Scientist: The target is a transcription factor zinc-finger domain-containing protein, with this sequence: MAHCPKCRVIELEEFDSEKGIKLDQCPECGGRWFDMGELEKSSAHPEKVAQAKIDGPLRPRETDRNCPRCDRAMLNAGFISEFLRADLCQDGHGLWLDKHELHLVDKLLAE

The starting design is a 70-residue minibinder: QPFSEEAYIKYHLKLVRAKSDDEIDKIIKDMVKNHPEVAKYWLEKNGDIELYKSEKALYIVNRIKELVAQ

Backbone model:
């Protein structure tokens, strides 16, 4: 079972997004896990997400938060901008956004 | 005071767009005065000075730390 990287003991809950993609969200904190490719599919501007991936993680730091797929410690890094931090799986399984960073990403990626 | 996500997003955009230290100071003073809960959250997310090399980013982080500490 996948656990919330932030709340640890709380299991992530799958939900159907508006774009028909099944996503994983923590019912306690509201953060969201995106498996590889899911952020692009969820975004109105997948090209901006693709460019951020090509640019690579900005100033990564290892954290005590574990990937919900492989349980390895993740990298906290700038994503899209220096002040927007995400947690990235070191093995490429996906990324985690805390609730407020998730909503900031939605704003930055909206038309 | 409860966390204002709207203020968090607003201040993020203002800081990214700011072009001078004077403009940055005005934004940070407003944030710390009117939304201290956002300033605290911002430092929890972004306050590690070792994450940054740009002079603008370093100025922002240090000023928020200074004003929150007052």
């Amino acid at each position: 079972m996948a656990h919330c990287p932030k709340c640890r003991v709380i299991e992530l809950e799958e939900f159907d997004s508006e774009k028909g993609i099944k996503l994983d969200q923590c019912p306690e904190c509201g953060g969201r896990w995106f498996d590889m490719g899911e952020l692009e599919k969820s975004s109105a501007h997948p090209e901006k997400v693709a460019q951020a991936k090509i640019d690579g993680p900005l100033r990564p730091r290892e954290t005590d938060r574990n990937c919900p797929r492989c349980d390895r410690a993740m990298l906290n890094a700038g994503f899209i901008s220096e002040f927007l931090r995400a947690d990235l799986c070191q093995d490429g399984h996906g990324l985690w956004l805390d609730k407020h960073e998730l909503h900031l990403v939605d704003k930055l990626l909206a038309e | 005071q409860p966390f204002s996500e709207e203020a968090y997003i607003k201040y993020h955009l203002k800081l990214v767009r700011a072009k001078s230290d004077d403009e940055i100071d005005k934004i940070i003073k407003d944030m710390v005065k009117n939304h201290p809960e956002v300033a605290k959250y911002w430092l929890e997310k972004n306050g590690d000075i070792e994450l940054y090399k740009s002079e603008k980013a370093l100025y922002i982080v240090n000023r928020i730390k200074e004003l929150v500490a007052q």

Colleague: Every structure and outcome here is a computed view of the interface, not a laboratory measurement.

Scientist: True or false: compared with the starting design, our parent sequence, the binder edit Lys45Tyr changes predicted binding very little.

Colleague: False; predicted binding deteriorates sharply. The binder's Lys45, in helix 3, forms salt bridges with the target's Asp98 and Glu101. Tyrosine hydrogen-bonds to Asp98 but is uncharged, and the binder's Tyr8 and Tyr41 also lose their hydrogen bonds to Glu101. This acidic patch seems to suit lysine, which stays.

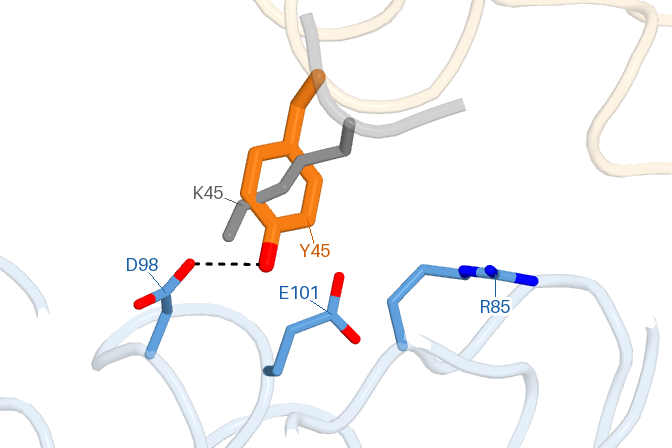
Lys45Tyr near target Arg85, Asp98 and Glu101, with the old side chain gray, the new one orange and target residues blue. These views use one predicted model apiece and draw its polar contacts as dashes; the discussion ignores those that don't recur across predictions.

Scientist: Claim: the Glu5Val variant and the parent sequence should bind about equally. True or false?

Colleague: False; the variant is predicted to bind worse. Glu5, in binder helix 1, hydrogen-bonds to the target's His100 and His103, whereas valine only rests against His103. The salt bridge from binder Lys45 to target Glu101 also disappears, so part of the cost may be indirect.

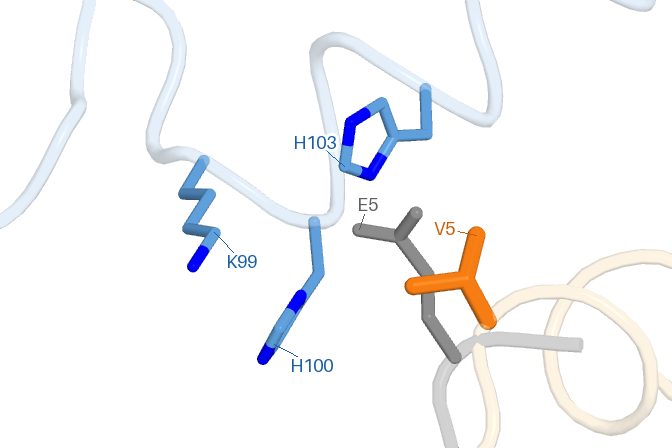
Glu5Val beside target Lys99, His100 and His103.

Scientist: Are Glu5Arg, Lys45Arg and Asn46Ser together likely to strengthen binding?

Colleague: No, they are expected to weaken it. Binder position 5 loses its hydrogen bonds to the target histidines. Arginine at 45 pairs with target Asp87 and Asp98, leaving Glu101, and the small serine at 46 only grazes target Phe83, where asparagine packs. Any of these could contribute.

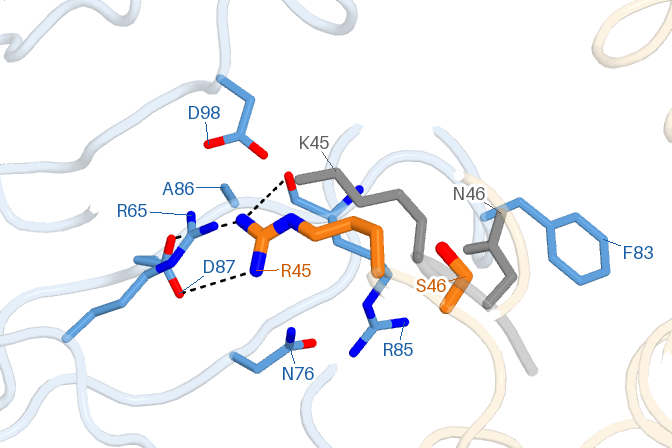
Lys45Arg and Asn46Ser among target residues including Phe83, Arg85, Asp87 and Asp98.

Scientist: Claim: with Lys45Arg alone, the variant is a better predicted binder than the parent sequence. Agree or disagree?

Colleague: Disagree; its modelled binding is far worse. Arginine keeps the salt bridge to target Asp98 and hydrogen-bonds to the backbone of target Arg85. However, it gives up target Glu101, and binder Tyr41 stops packing there too. Positive charge alone is apparently insufficient without lysine's fit to the acidic pair.

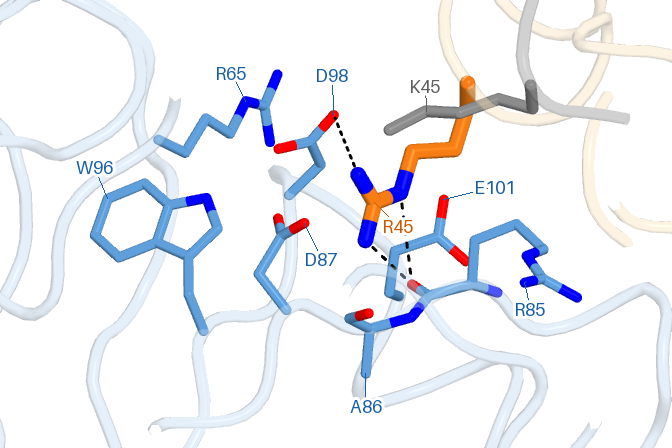
Lys45Arg with target residues including Arg65, Arg85, Asp98 and Glu101.

Scientist: Weaker or stronger in the predictions: the binder with His12Val, Tyr41Asn and Lys53Glu?

Colleague: Much weaker, as computed. Valine at binder position 12 keeps target Leu104 but loses Phe83. Asparagine at 41 makes none of tyrosine's steady contacts with target His100 and Glu101. Glutamate at loop position 53 removes a like-charge pairing with target Arg59, but any benefit seems outweighed, perhaps by the missing rings.

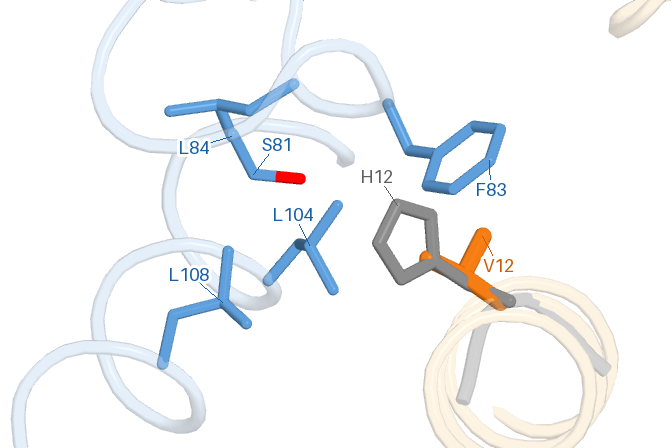
His12Val facing target Ser81, Phe83, Leu84, Leu104 and Leu108.

Scientist: Would the binder be expected to bind better or worse after Glu5Thr?

Colleague: Neither; predicted binding is similar. Threonine keeps a hydrogen bond to target His100 and packs against His103, and the bridge from binder Lys45 to target Glu101 survives. A negative charge therefore seems dispensable at position 5, though the parent sequence retains glutamate.

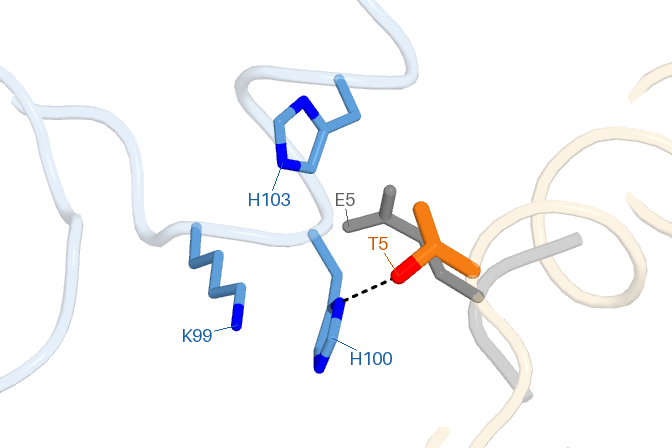
Glu5Thr beside target Lys99, His100 and His103.

Scientist: True or false: compared with the parent sequence, Leu13Ile changes predicted binding very little.

Colleague: False; predicted binding improves, and Leu13Ile enters the parent sequence. Leucine, in binder helix 1, packs against target Leu108, while isoleucine only brushes Lys107 and Leu108. The side chain stays hydrophobic and branches nearer the backbone, but these lighter contacts do not explain the gain.

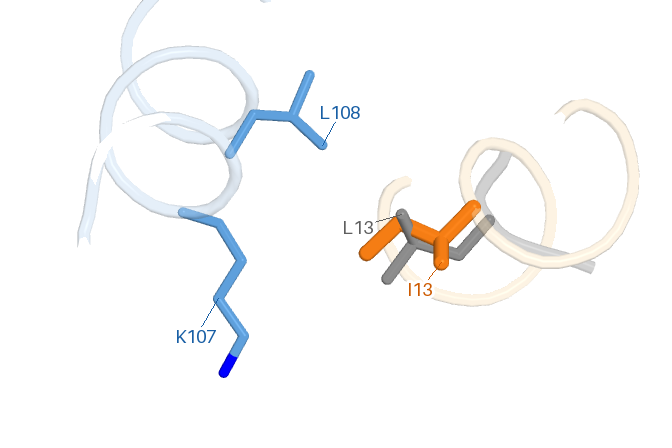
Leu13Ile next to target Lys107 and Leu108.

Scientist: Claim: the Ile49Val variant and the parent sequence should bind about equally. True or false?

Colleague: True, about equally in the prediction. Neither side chain at this binder loop position makes lasting contact with the target, so trimming a carbon plausibly matters little. The parent sequence keeps isoleucine.

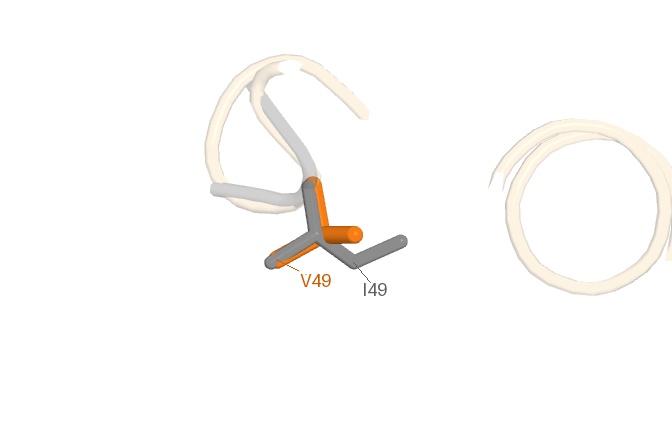
Ile49Val, with no target residue near enough to draw.

Scientist: Is Phe3Tyr likely to strengthen binding?

Colleague: No, it is predicted to weaken it greatly. Phe3, in a binder loop, lies against target His100, and tyrosine exchanges that packing for a hydrogen bond. Meanwhile, binder Tyr8 and Tyr41 lose their hydrogen bonds to target Glu101. Accommodating the added hydroxyl may disturb that neighboring network.

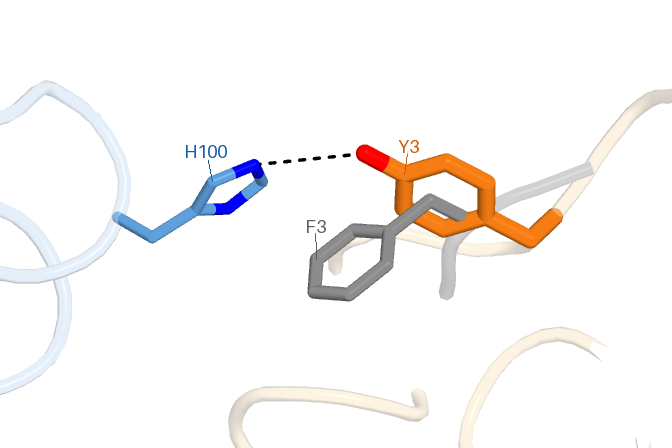
Phe3Tyr beside target His100.

Scientist: Claim: the variant with Tyr52His, Lys53Ala and Ile64Met is a better predicted binder than the parent sequence. Agree or disagree?

Colleague: Agree, it is predicted to bind better, and all three edits carry forward. Histidine at binder position 52 gives up tyrosine's packing against target Glu82 and Phe83. Alanine at 53 removes a positive charge beside target Arg59, while position 64, in helix 4, has no stable target contact either way. Binder Asn46 gains a hydrogen bond to Arg59 as binder Leu51 loses its backbone bond there, and binder Asp48 now packs against target Arg61. Relief of repulsion could help, but no edit is isolated.

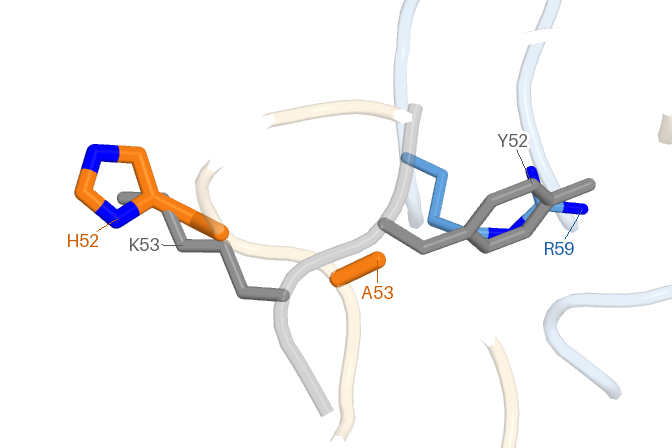
Tyr52His and Lys53Ala near target Arg59, with the old binder overlaid on the new pose.

Scientist: Weaker or stronger in the predictions: the binder with Asn46His, Glu50Lys and Ala53Lys?

Colleague: Weaker, as modelled. Binder position 46 trades its hydrogen bond to target Arg59 for one to the backbone of target Phe83. Both new loop lysines contact Arg59, position 50 through a backbone hydrogen bond and 53 by packing. Extra positive charge near that arginine may be unfavorable, though its effect cannot be separated from the histidine's.

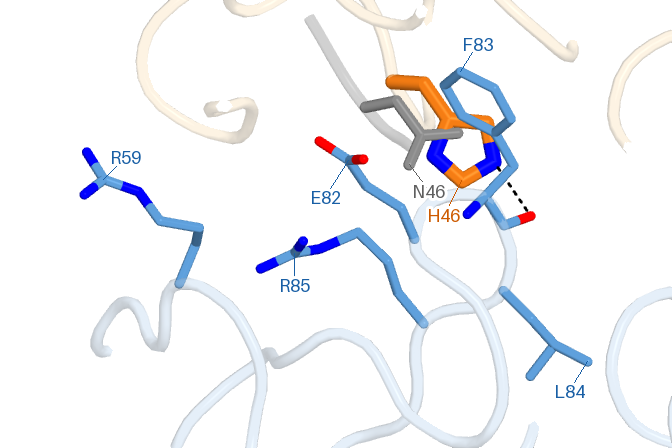
Asn46His with target Arg59, Glu82, Phe83, Leu84 and Arg85.

Scientist: Would the binder be expected to bind better or worse after Lys45Arg, Asp48Leu and Glu50Arg?

Colleague: Far worse, according to the prediction. Arginine at binder position 45 again abandons target Glu101. Leucine at 48 cannot keep aspartate's salt bridge with target Arg61, and arginine at 50 loses the packing against target Arg59. Lys45Arg is very costly alone in the starting design, so the share owed to the loop edits is uncertain.

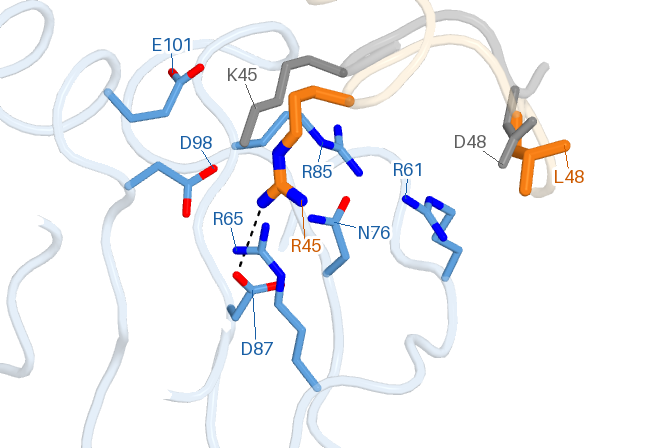
Lys45Arg and Asp48Leu among target residues including Arg61, Asp87, Asp98 and Glu101.

Scientist: True or false: in the current parent sequence, Ile49Val changes predicted binding very little.

Colleague: True; computed binding is about the same, and the edit is not kept. Valine now skims target Arg59, where isoleucine has no regular contact, but so light a touch apparently adds little.

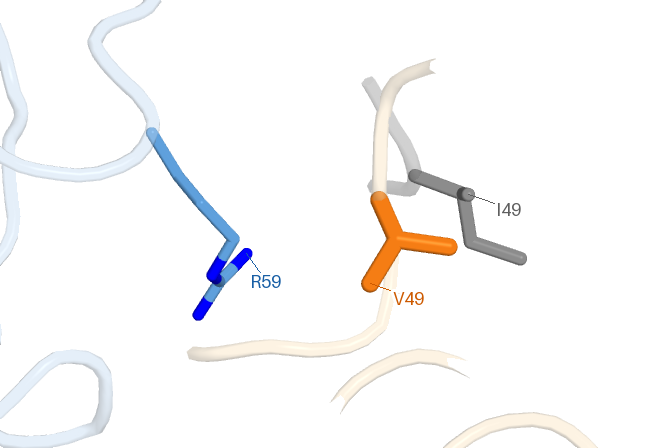
Ile49Val near target Arg59.

Scientist: Claim: the Val61Ile variant and the parent sequence should bind about equally. True or false?

Colleague: False; the variant is predicted to bind better and becomes the parent sequence. Valine, in binder helix 4, has no persistent target contact, and isoleucine only just reaches target Arg59. Binder Asp48 also stops packing against target Arg61. The extra carbon might improve the binder's internal packing, but the interface contacts leave the gain unexplained.

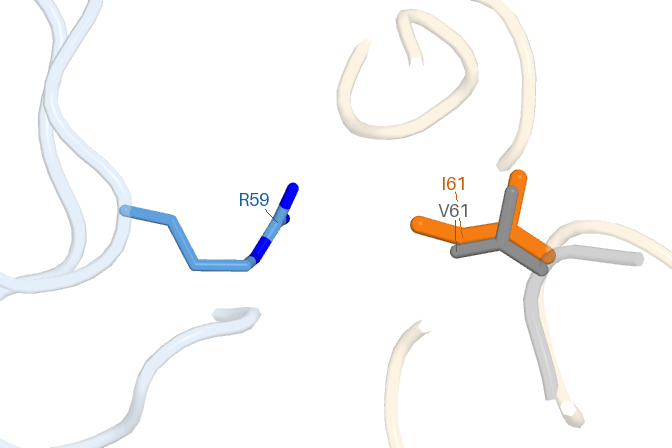
Val61Ile near target Arg59.

Scientist: Are His12Leu, Ile13Trp and Asn46Gly together likely to strengthen binding?

Colleague: No, predicted binding is far weaker. In the parent sequence, His12 packs against target Phe83, Leu84 and Leu104, Ile13 meets target Leu108, and Asn46 hydrogen-bonds to target Arg59. The variant cannot be placed reliably on the target, so its contacts are unknown. Tryptophan's bulk, glycine's tendency to loosen helices and the loss of histidine's ring are all possible causes.

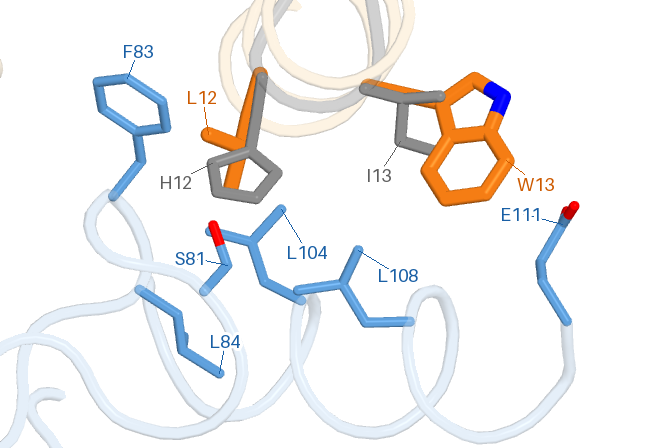
His12Leu and Ile13Trp with target residues including Phe83, Leu84, Leu104 and Leu108.

Scientist: Claim: the Glu5Asp variant is a better predicted binder than the parent sequence. Agree or disagree?

Colleague: Disagree; it is expected to bind worse. Aspartate keeps the charge and the hydrogen bonds to target His100 and His103, but stops packing against His100. As with valine here, target Glu101 loses its salt bridge to binder Lys45 and its packing with binder Tyr41. Perhaps the shorter side chain makes its bonds only by shifting the binder.

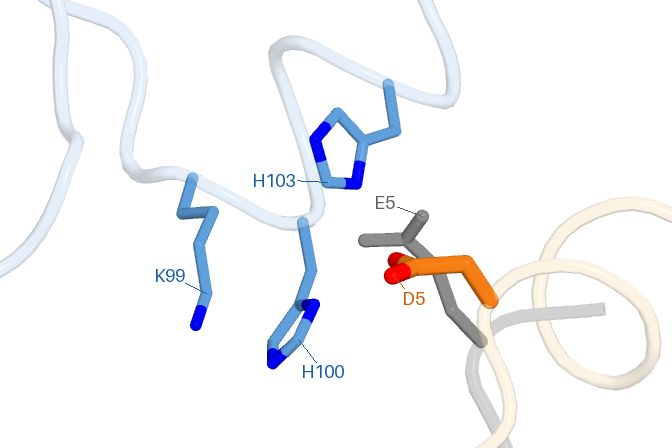
Glu5Asp beside target Lys99, His100 and His103.

Scientist: Weaker or stronger in the predictions: the current parent sequence with Lys45Tyr?

Colleague: Again much weaker, as computed. Tyrosine lies against target Arg85, Asp98, His100 and Glu101 and hydrogen-bonds to Asp98, but lysine's salt bridges vanish, along with the hydrogen bond from binder Tyr8 to Glu101. Neither the broader packing nor a new bridge from binder Glu5 to target Lys99 appears to compensate.

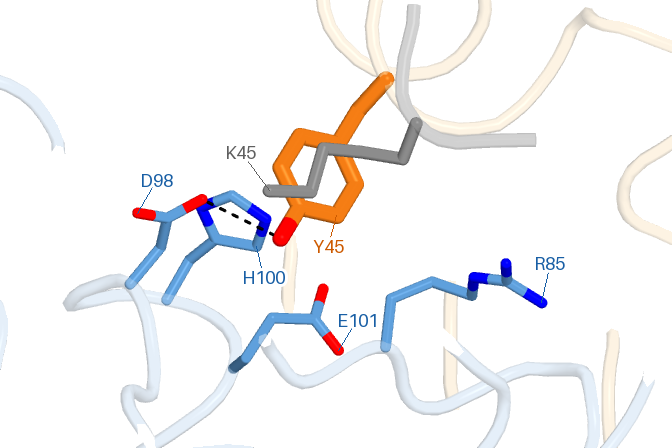
Lys45Tyr with target Arg85, Asp98, His100 and Glu101.

Scientist: Would the binder be expected to bind better or worse after Glu5Phe, His12Phe and His52Tyr?

Colleague: Far worse, the prediction suggests. Phenylalanine at binder position 5 packs along target His103, Leu104 and Lys107 but forfeits glutamate's hydrogen bonds. At 12, it keeps histidine's partners and adds target Ser81 and Leu108, while binder Ile13 loses Leu108. Tyrosine at 52 drops histidine's faint contact with target Arg59 and Pro60. Added hydrophobic contact seems no guarantee of improvement, though no single edit can be blamed.

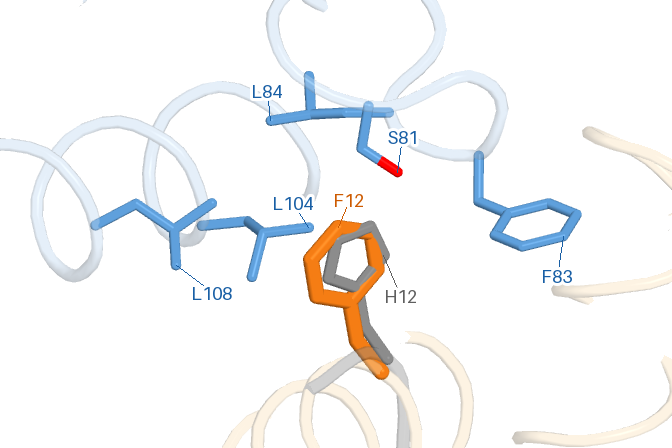
His12Phe facing target Ser81, Phe83, Leu84, Leu104 and Leu108.

Scientist: True or false: compared with the parent sequence, Tyr41Gln changes predicted binding very little.

Colleague: False; predicted binding deteriorates severely. Tyr41, in binder helix 3, packs against target His100 and Glu101 and hydrogen-bonds to Glu101. With glutamine, the binder's placement is too uncertain to assign contacts. Glutamine can form hydrogen bonds too, so the ring's shape and reach probably matter.

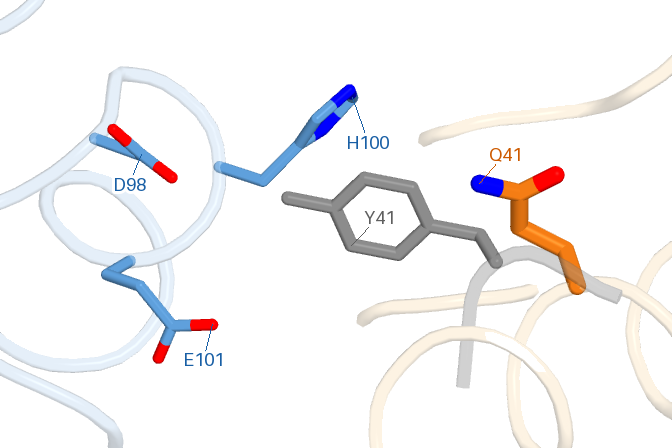
Tyr41Gln near target Asp98, His100 and Glu101.

Scientist: Which design comes out best overall?

Colleague: The one carrying Leu13Ile, Tyr52His, Lys53Ala, Val61Ile and Ile64Met. It is predicted to bind far better than the starting design, with a confidently modelled interface. Its sequence is: QPFSEEAYIKYHIKLVRAKSDDEIDKIIKDMVKNHPEVAKYWLEKNGDIELHASEKALYIINRMKELVAQ

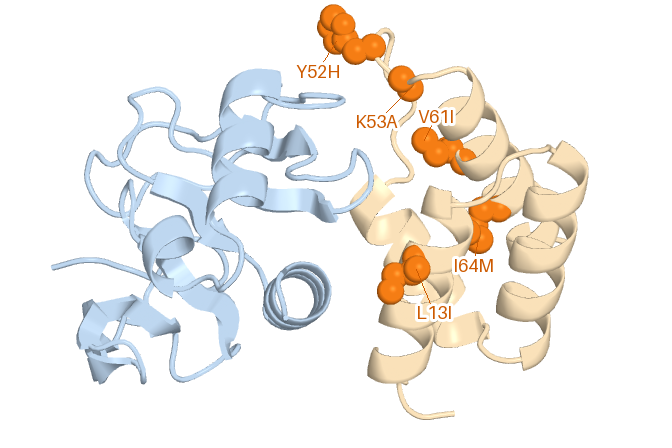
The whole final complex, with the target pale blue, the binder pale orange and side chains that differ from the start as orange spheres.

Scientist: What does this target want from a binder?

Colleague: The predictions favor an intact network around target Glu101, with binder Tyr8 and Tyr41 supplying rings and hydrogen bonds, and binder Lys45 bridging it and target Asp98. Beside the target's His100 and His103, they favor phenylalanine at binder position 3 and glutamate or threonine at 5.

They also favor keeping the target's hydrophobic surface covered. Binder His12, Trp42, Asn46, Ala57 and Ile60 surround target Phe83, while binder Ile9 and Ile13 meet target Leu104 and Leu108, respectively. Isoleucine is preferred at 13 and 61, for reasons the contacts do not reveal. Near target Arg59 and Arg61, asparagine at binder position 46 and a neutral or acidic loop look preferable, although that evidence comes from combined edits.

The predictions argue against arginine or tyrosine at binder position 45, removing the ring at 41, adding a hydroxyl at 3, and valine or aspartate at 5. Even conservative edits fare poorly when they loosen the modelled contacts around target Glu101.